# Nanobody variants against a bacterial sensory transduction regulator

The target is a bacterial sensory transduction regulator.

Target sequence: MKYIILFAALLITNLSFSQNMSNDKLDTIFKTVSDTIQGENGRWQFVINDIPIICVTDVNHNRMRIISPIIEYSKLDEEMKTNALVANFHTALDVKYAISENLLWSVFIHPLKELTEKQVADAVKQVYLAHVNFGTTYSSTPLVFPGSNKNIEEKDEPKKTTFKTHKA

Starting nanobody, numbered sequentially along the chain: DVQLVESGGGLVQAGGSLRLSCAASGFTFIPHNMYWGRQAPGKGREWVSGINGFFGDTAYASSVKGRFTISRDNAKNTLYLQMNNLKPEDTALYYCAKTSLRRPGLFYWGQGTQVTVSS

Structure prediction before any mutation:
Amino acid sequence: MKYIILFAALLITNLSFSQNMSNDKLDTIFKTVSDTIQGENGRWQFVINDIPIICVTDVNHNRMRIISPIIEYSKLDEEMKTNALVANFHTALDVKYAISENLLWSVFIHPLKELTEKQVADAVKQVYLAHVNFGTTYSSTPLVFPGSNKNIEEKDEPKKTTFKTHKA
Amino acid sequence: DVQLVESGGGLVQAGGSLRLSCAASGFTFIPHNMYWGRQAPGKGREWVSGINGFFGDTAYASSVKGRFTISRDNAKNTLYLQMNNLKPEDTALYYCAKTSLRRPGLFYWGQGTQVTVSS
């Protein structure tokens, strides 16, 4: 009895180590969910329904970011800035609105290895929805009535149309 | 309303330099890859150089590599082409271009700026 329980606990811990998130797994996920994509090895630009999304990883420091540029900072009024700050507490969930390089961004930041594939797919959707919903609900989830998130998770085949750059 | 407006062309002697600019408007600049192309008299349009949107990686046609430098200023929504050691065969109408994010094979071109290199 005791040895069977100990053996099962060891197997569970070993499975956890084998599921670390990596650049290779991210590449597969992003190719599955995007309309077009370019980049590799910790530096991706991709598009979902005309919304640009960027992912950067730092394997050595166990960090990753999924970000989307929304609007020029100069076009934000005080109400929009306040609504974004309020949303960061309530409706943006795991993403945030933030300002950098004279732009407002939808931003997800997390340690890399600890993410599951489902968490990455959800983070992409949240970054996308927070972008689309800026100026209205300021939400990283569908509205009360679901119907706006159908396309991110419906694709059975990866799209791979933009990694062929025009070259010399 | 996408607009790409090139400037900085002109007449220059062989061995000289020019800097072309392309002012971009009507789209969010940062995520878009940008390109320079050119069309010499009696020839088709050819690719010259490209620069990645966010990460800024560059690529060049073999005929210009080492002489031309593409760059972008994302704060000014402006694309540049520094052209050094110009040759008569660089004489062409130079175009700024971007691709569609959704359809990367579809190019939007500017009106072009003329570069003429005399011997």

All structures and binding outcomes here are predictions about the interface, untested by experiment.

## Leu101Trp/Arg102Leu

In the starting design, the first reference, CDR3 Leu101 packs against target Val47 and Pro52 and hydrogen-bonds through its backbone to Thr36, while binder Arg102 forms a salt bridge with target Asp35. What do tryptophan and leucine do here?

Computed binding goes down, and no reliable pose emerges. The bulky indole, the lost charge or both could be responsible.

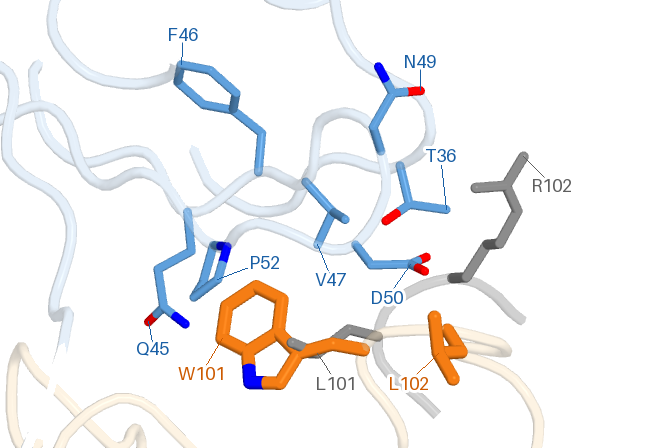
Leu101Trp/Arg102Leu, with old side chains gray, new ones orange, and target residues including Thr36, Val47 and Pro52 blue. These views use one predicted model apiece and draw its polar contacts as dashes; only those that persist from model to model count as bonds in the text.

## Gly53Tyr/Asp57Tyr

In CDR2, Gly53 grazes target Gln45, and Asp57 makes a salt bridge to target Arg43. What if both become tyrosine?

Computed binding falls sharply, and the binder cannot be placed with confidence. Tyrosine cannot replace the negative charge, and a ring may not fit where glycine sits.

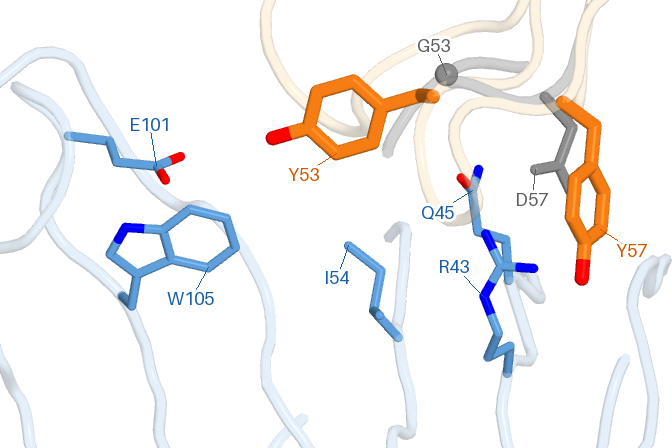
Gly53Tyr/Asp57Tyr overlaid on the reference pose, near target Arg43, Gln45 and Trp105.

## Asn33Glu/Arg102Asp

CDR1 Asn33 hydrogen-bonds to target Gln38, and binder Arg102 pairs with target Asp35. How do two acidic replacements fare?

They send computed binding far down, leaving the pose uncertain. Repulsion between the new aspartate and target Asp35 is plausible, though the glutamate may also contribute.

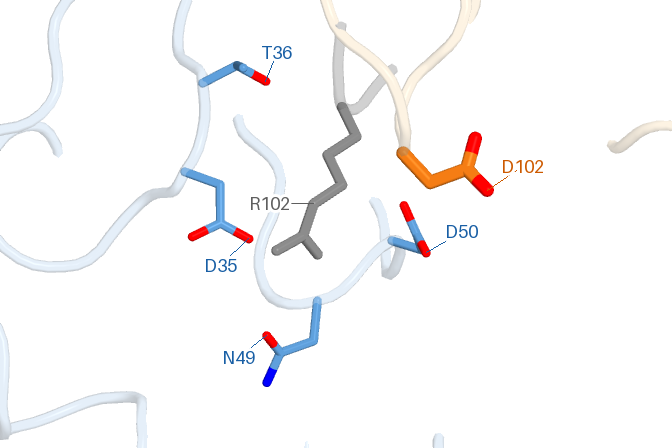
Arg102Asp overlaid on the reference pose, near target Asp35 and Asp50.

## Phe107Met

CDR3 Phe107 has no lasting contact with the target. Does methionine make a difference?

Computed binding stays about level, so the reference stands. The pose shifts, but methionine also finds no steady partner, which may explain the tolerance.

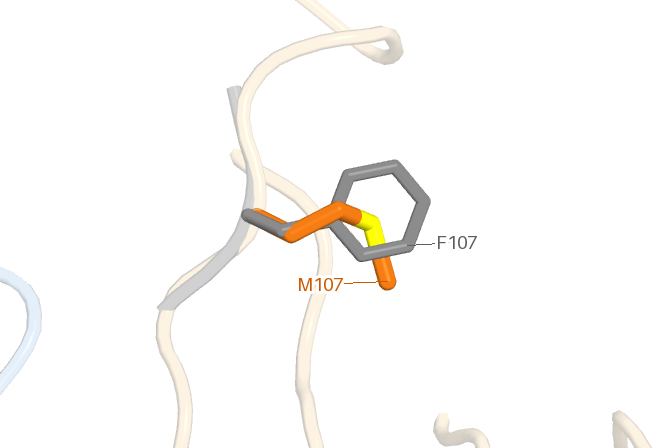
Phe107Met, with the old binder overlaid on the new pose and no target residue close enough to draw.

## Asn33Arg/Gly53Tyr

Binder Asn33 hydrogen-bonds to target Gln38, while binder Gly53 brushes target Gln45. What happens when both side chains grow?

A large drop in computed binding follows, with no dependable pose. Crowding at either site, or loss of the hydrogen bond, could explain it.

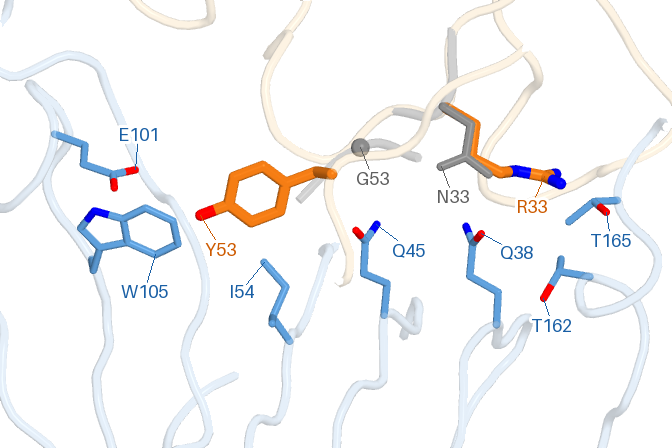
Asn33Arg/Gly53Tyr overlaid on the reference pose, near target Gln38, Gln45 and Trp105.

## Thr99Glu

CDR3 Thr99 makes no consistent target contact. What does glutamate do in its place?

Computed binding goes up, and this variant becomes the reference. The pose shifts, but Glu99 has no steady partner on the target either, so its contacts do not explain the gain.

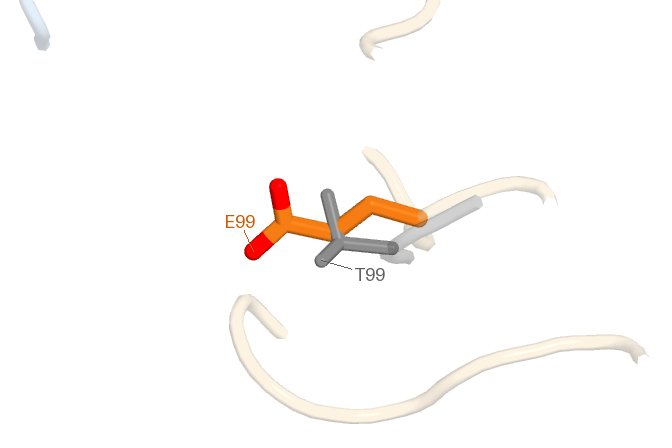
Thr99Glu, with no target residue close enough to draw.

## Phe55Glu

CDR2 Phe55 rests against target Arg43, Trp44, Ile54 and Val56. How does glutamate compare?

Computed binding goes down steeply, and the pose is unresolved. This largely hydrophobic patch of strands probably suits a ring better than a carboxylate, which is costly to remove from water.

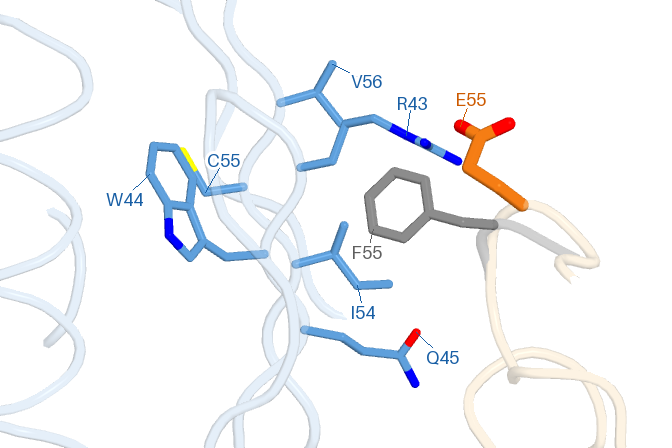
Phe55Glu overlaid on the reference pose, near target Arg43, Trp44, Ile54 and Val56.

## Arg102Ala

In the current reference, binder Arg102 lies against target Asp50 and forms a salt bridge with it. What follows from trimming it to alanine?

The result is far lower computed binding and no trustworthy pose. A methyl group offers neither arginine's reach nor its charge, and both may matter.

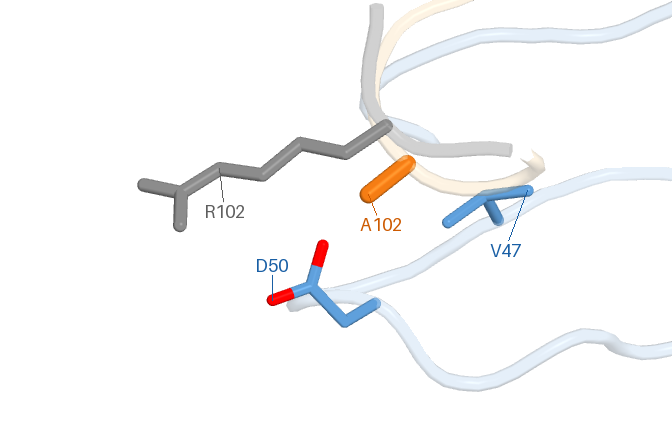
Arg102Ala overlaid on the reference pose, near target Val47 and Asp50.

## Arg102His

What if binder Arg102, the partner of target Asp50, becomes histidine instead?

Again computed binding plunges, and the placement is uncertain. Histidine is shorter and mostly uncharged at neutral pH, so polarity alone seems insufficient beside this acidic loop residue.

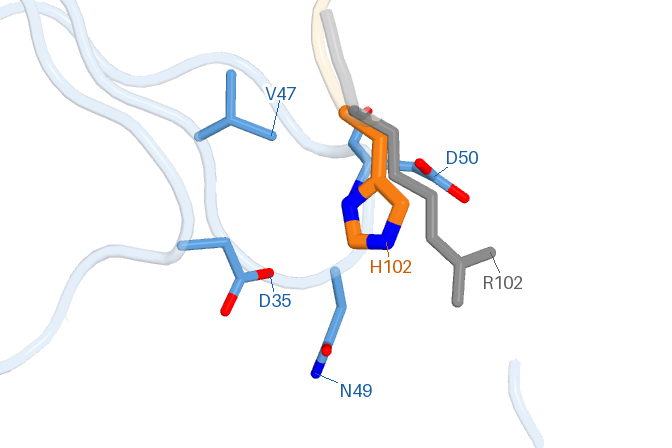
Arg102His overlaid on the reference pose, near target Asp35 and Asp50.

## Phe55Ile

Binder Phe55 covers target Arg43, Trp44, Ile54 and Val56. How does isoleucine, also hydrophobic, fare there?

Computed binding drops a long way, with no convincing pose. Together with the glutamate result, this suggests that the patch needs the broad, flat shape of an aromatic ring.

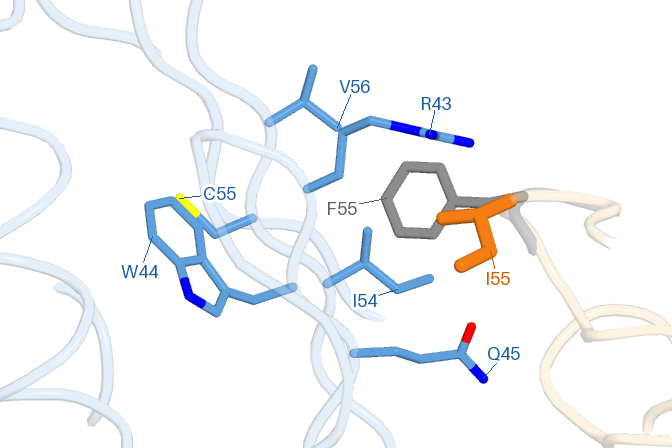
Phe55Ile overlaid on the reference pose, near target Arg43, Trp44, Ile54 and Val56.

## Pro31Val/Phe54Tyr

CDR1 Pro31 touches target Pro52 and Pro69, and CDR2 Phe54 touches target Ile54, Ile67 and Trp105. Both make backbone hydrogen bonds to target Gln45. What do valine and tyrosine change?

Computed binding rises sharply, and both mutations enter the reference. The pose shifts, those contacts persist, and Val31 adds packing against target Gln45. That packing, a freer backbone or tyrosine's hydroxyl might help, but this variant cannot separate them.

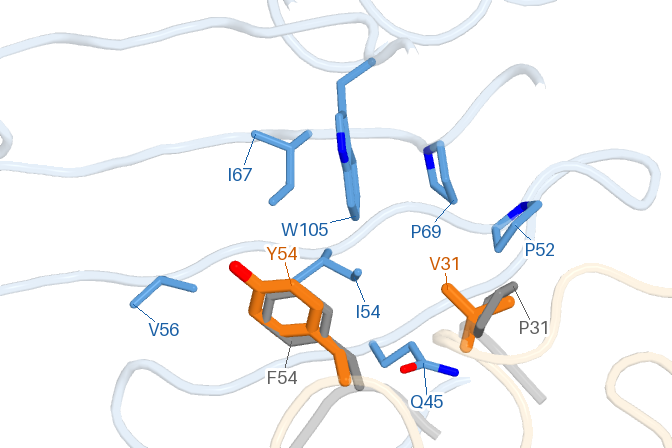
Pro31Val/Phe54Tyr among target Gln45, Pro52, Ile54, Ile67, Pro69 and Trp105.

## Asn33Glu/Leu101Phe

Binder Asn33 hydrogen-bonds to target Gln38. Binder Leu101 sits against target Val47 and Pro52, its backbone bonded to Thr36. What happens with glutamate and phenylalanine?

Computed binding goes far down. In a shifted pose, Glu33 only skims target Gln38 and Phe101 hardly meets target Thr36. Either larger side chain may be too big for its site.

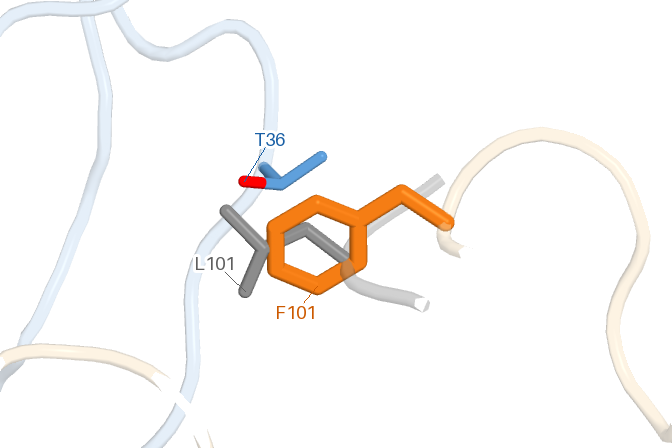
Leu101Phe near target Thr36, with the old binder overlaid on the new pose.

## Val31Pro/Phe107Leu

Binder Val31 contacts target Gln45, Pro52 and Pro69, whereas binder Phe107 has no steady partner. What comes of restoring proline and introducing leucine?

Computed binding declines. As the pose shifts, Pro31 keeps its backbone bond to target Gln45 but stops packing against it, and binder Leu101 loses target Val47. Binder Thr28 gains contact with target Leu103, and binder Asn52 a hydrogen bond to target Gln38. Leu107 still lacks steady contact, making proline the likelier cause, though it is not isolated.

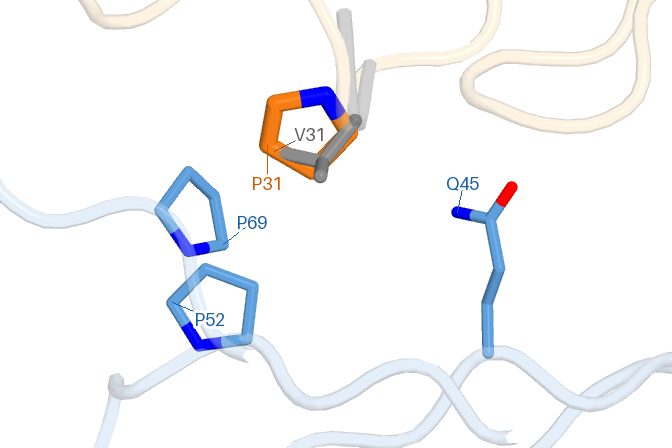
Val31Pro near target Gln45, Pro52 and Pro69, with the old binder overlaid on the new pose.

## Tyr54Leu

Binder Tyr54 lies against target Ile54, Ile67 and Trp105, with a backbone hydrogen bond to Gln45. How does leucine compare?

The loss in computed binding is large. The pose moves, and of those partners Leu54 retains only target Ile54. A ring seems necessary to span this hydrophobic surface and position the backbone.

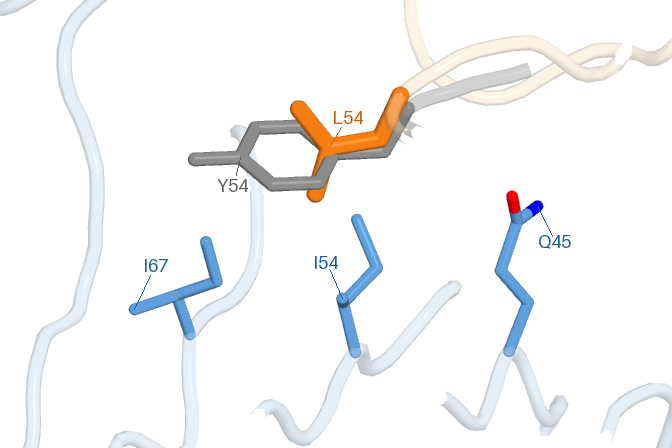
Tyr54Leu near target Gln45, Ile54 and Ile67, with the old binder overlaid on the new pose.

## Thr28Ile/Asn52Thr

CDR1 Thr28 touches target Pro69, and CDR2 Asn52 just reaches target Gln38. What do isoleucine and threonine do?

Computed binding goes up, making this the reference. Ile28 keeps target Pro69 and adds Ile71 and Leu103, while Thr52 still only grazes target Gln38. Wider hydrophobic packing is a plausible reason, although neither mutation is tested alone.

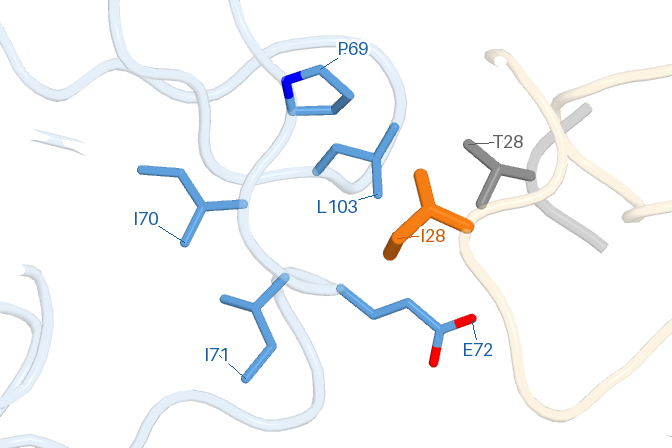
Thr28Ile beside target Pro69, Ile71 and Leu103.

## Val31Met

Binder Val31 nestles against target Gln45, Pro52 and Pro69. What does the longer methionine do?

It lowers computed binding. Met31 keeps those contacts and the backbone hydrogen bond, and adds target Ile54, so the contacts do not explain the decline. Perhaps holding a flexible chain in place costs more than it returns.

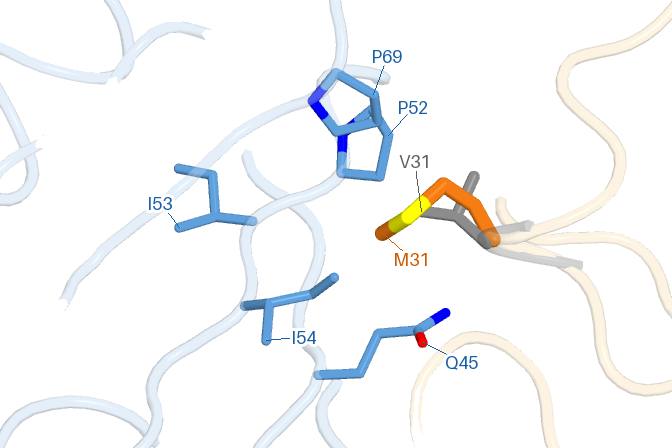
Val31Met beside target Gln45, Pro52, Ile54 and Pro69.

## Asn33Ser/Pro104Arg

Binder Asn33 hydrogen-bonds to target Gln38, and CDR3 Pro104 leans on target Thr36 and Phe163. How do serine and arginine fare?

Computed binding goes down. Ser33 scarcely reaches target Gln38, and Arg104 keeps target Thr36 but loses Phe163. Serine may be too short for the bond, and arginine may lack proline's compact fit.

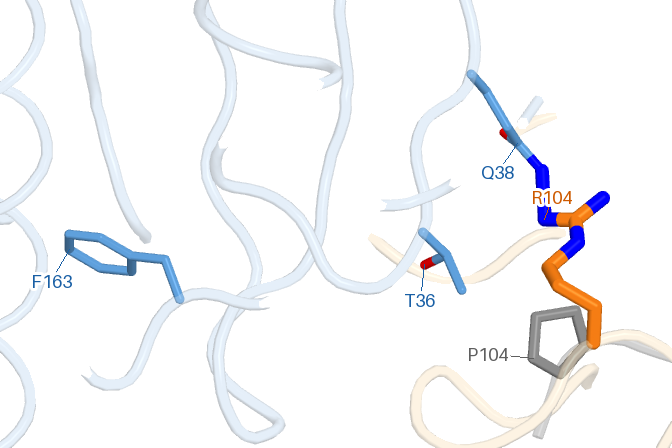
Pro104Arg beside target Thr36, Gln38 and Phe163.

## What this target wants from a binder

The best design carries Thr28Ile/Pro31Val/Asn52Thr/Phe54Tyr/Thr99Glu. Its computed binding is far above the start's, and its interface is confidently predicted.

Its sequence: DVQLVESGGGLVQAGGSLRLSCAASGFIFIVHNMYWGRQAPGKGREWVSGITGYFGDTAYASSVKGRFTISRDNAKNTLYLQMNNLKPEDTALYYCAKESLRRPGLFYWGQGTQVTVSS

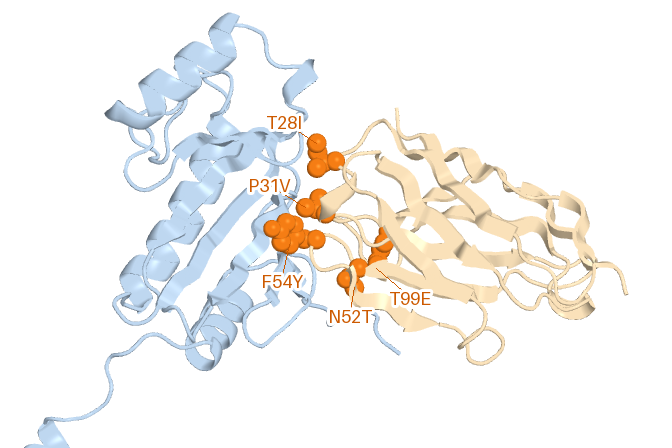
The whole complex, with the target pale blue, the binder pale orange and side chains that differ from the start as orange spheres.

The predictions favor two aromatic residues in CDR2: Tyr54 against target Ile54, Ile67 and Trp105, and Phe55 against target Arg43, Trp44, Ile54 and Val56. In CDR1 they favor branched hydrophobic residues, with Ile28 on target Pro69, Ile71 and Leu103, and compact Val31 on target Gln45, Pro52 and Pro69. The backbones of binder positions 31 and 54 both hydrogen-bond to target Gln45.

Around this core, they favor long, positive Arg102 beside target Asp50. Binder Asn33 bonds to target Gln38, Asp57 pairs with target Arg43, Leu101 covers target Val47 and Pro52, and Pro104 meets target Thr36 and Phe163. These four appear worth keeping, although the evidence comes only from paired mutations. Binder Glu99 is favored without any steady contact.

The predictions argue against replacing either CDR2 ring with an aliphatic chain, putting an acid at binder position 55, removing the arginine at 102 or lengthening 31 to methionine. Less certainly, they also disfavor added bulk at 33, 53 and 101.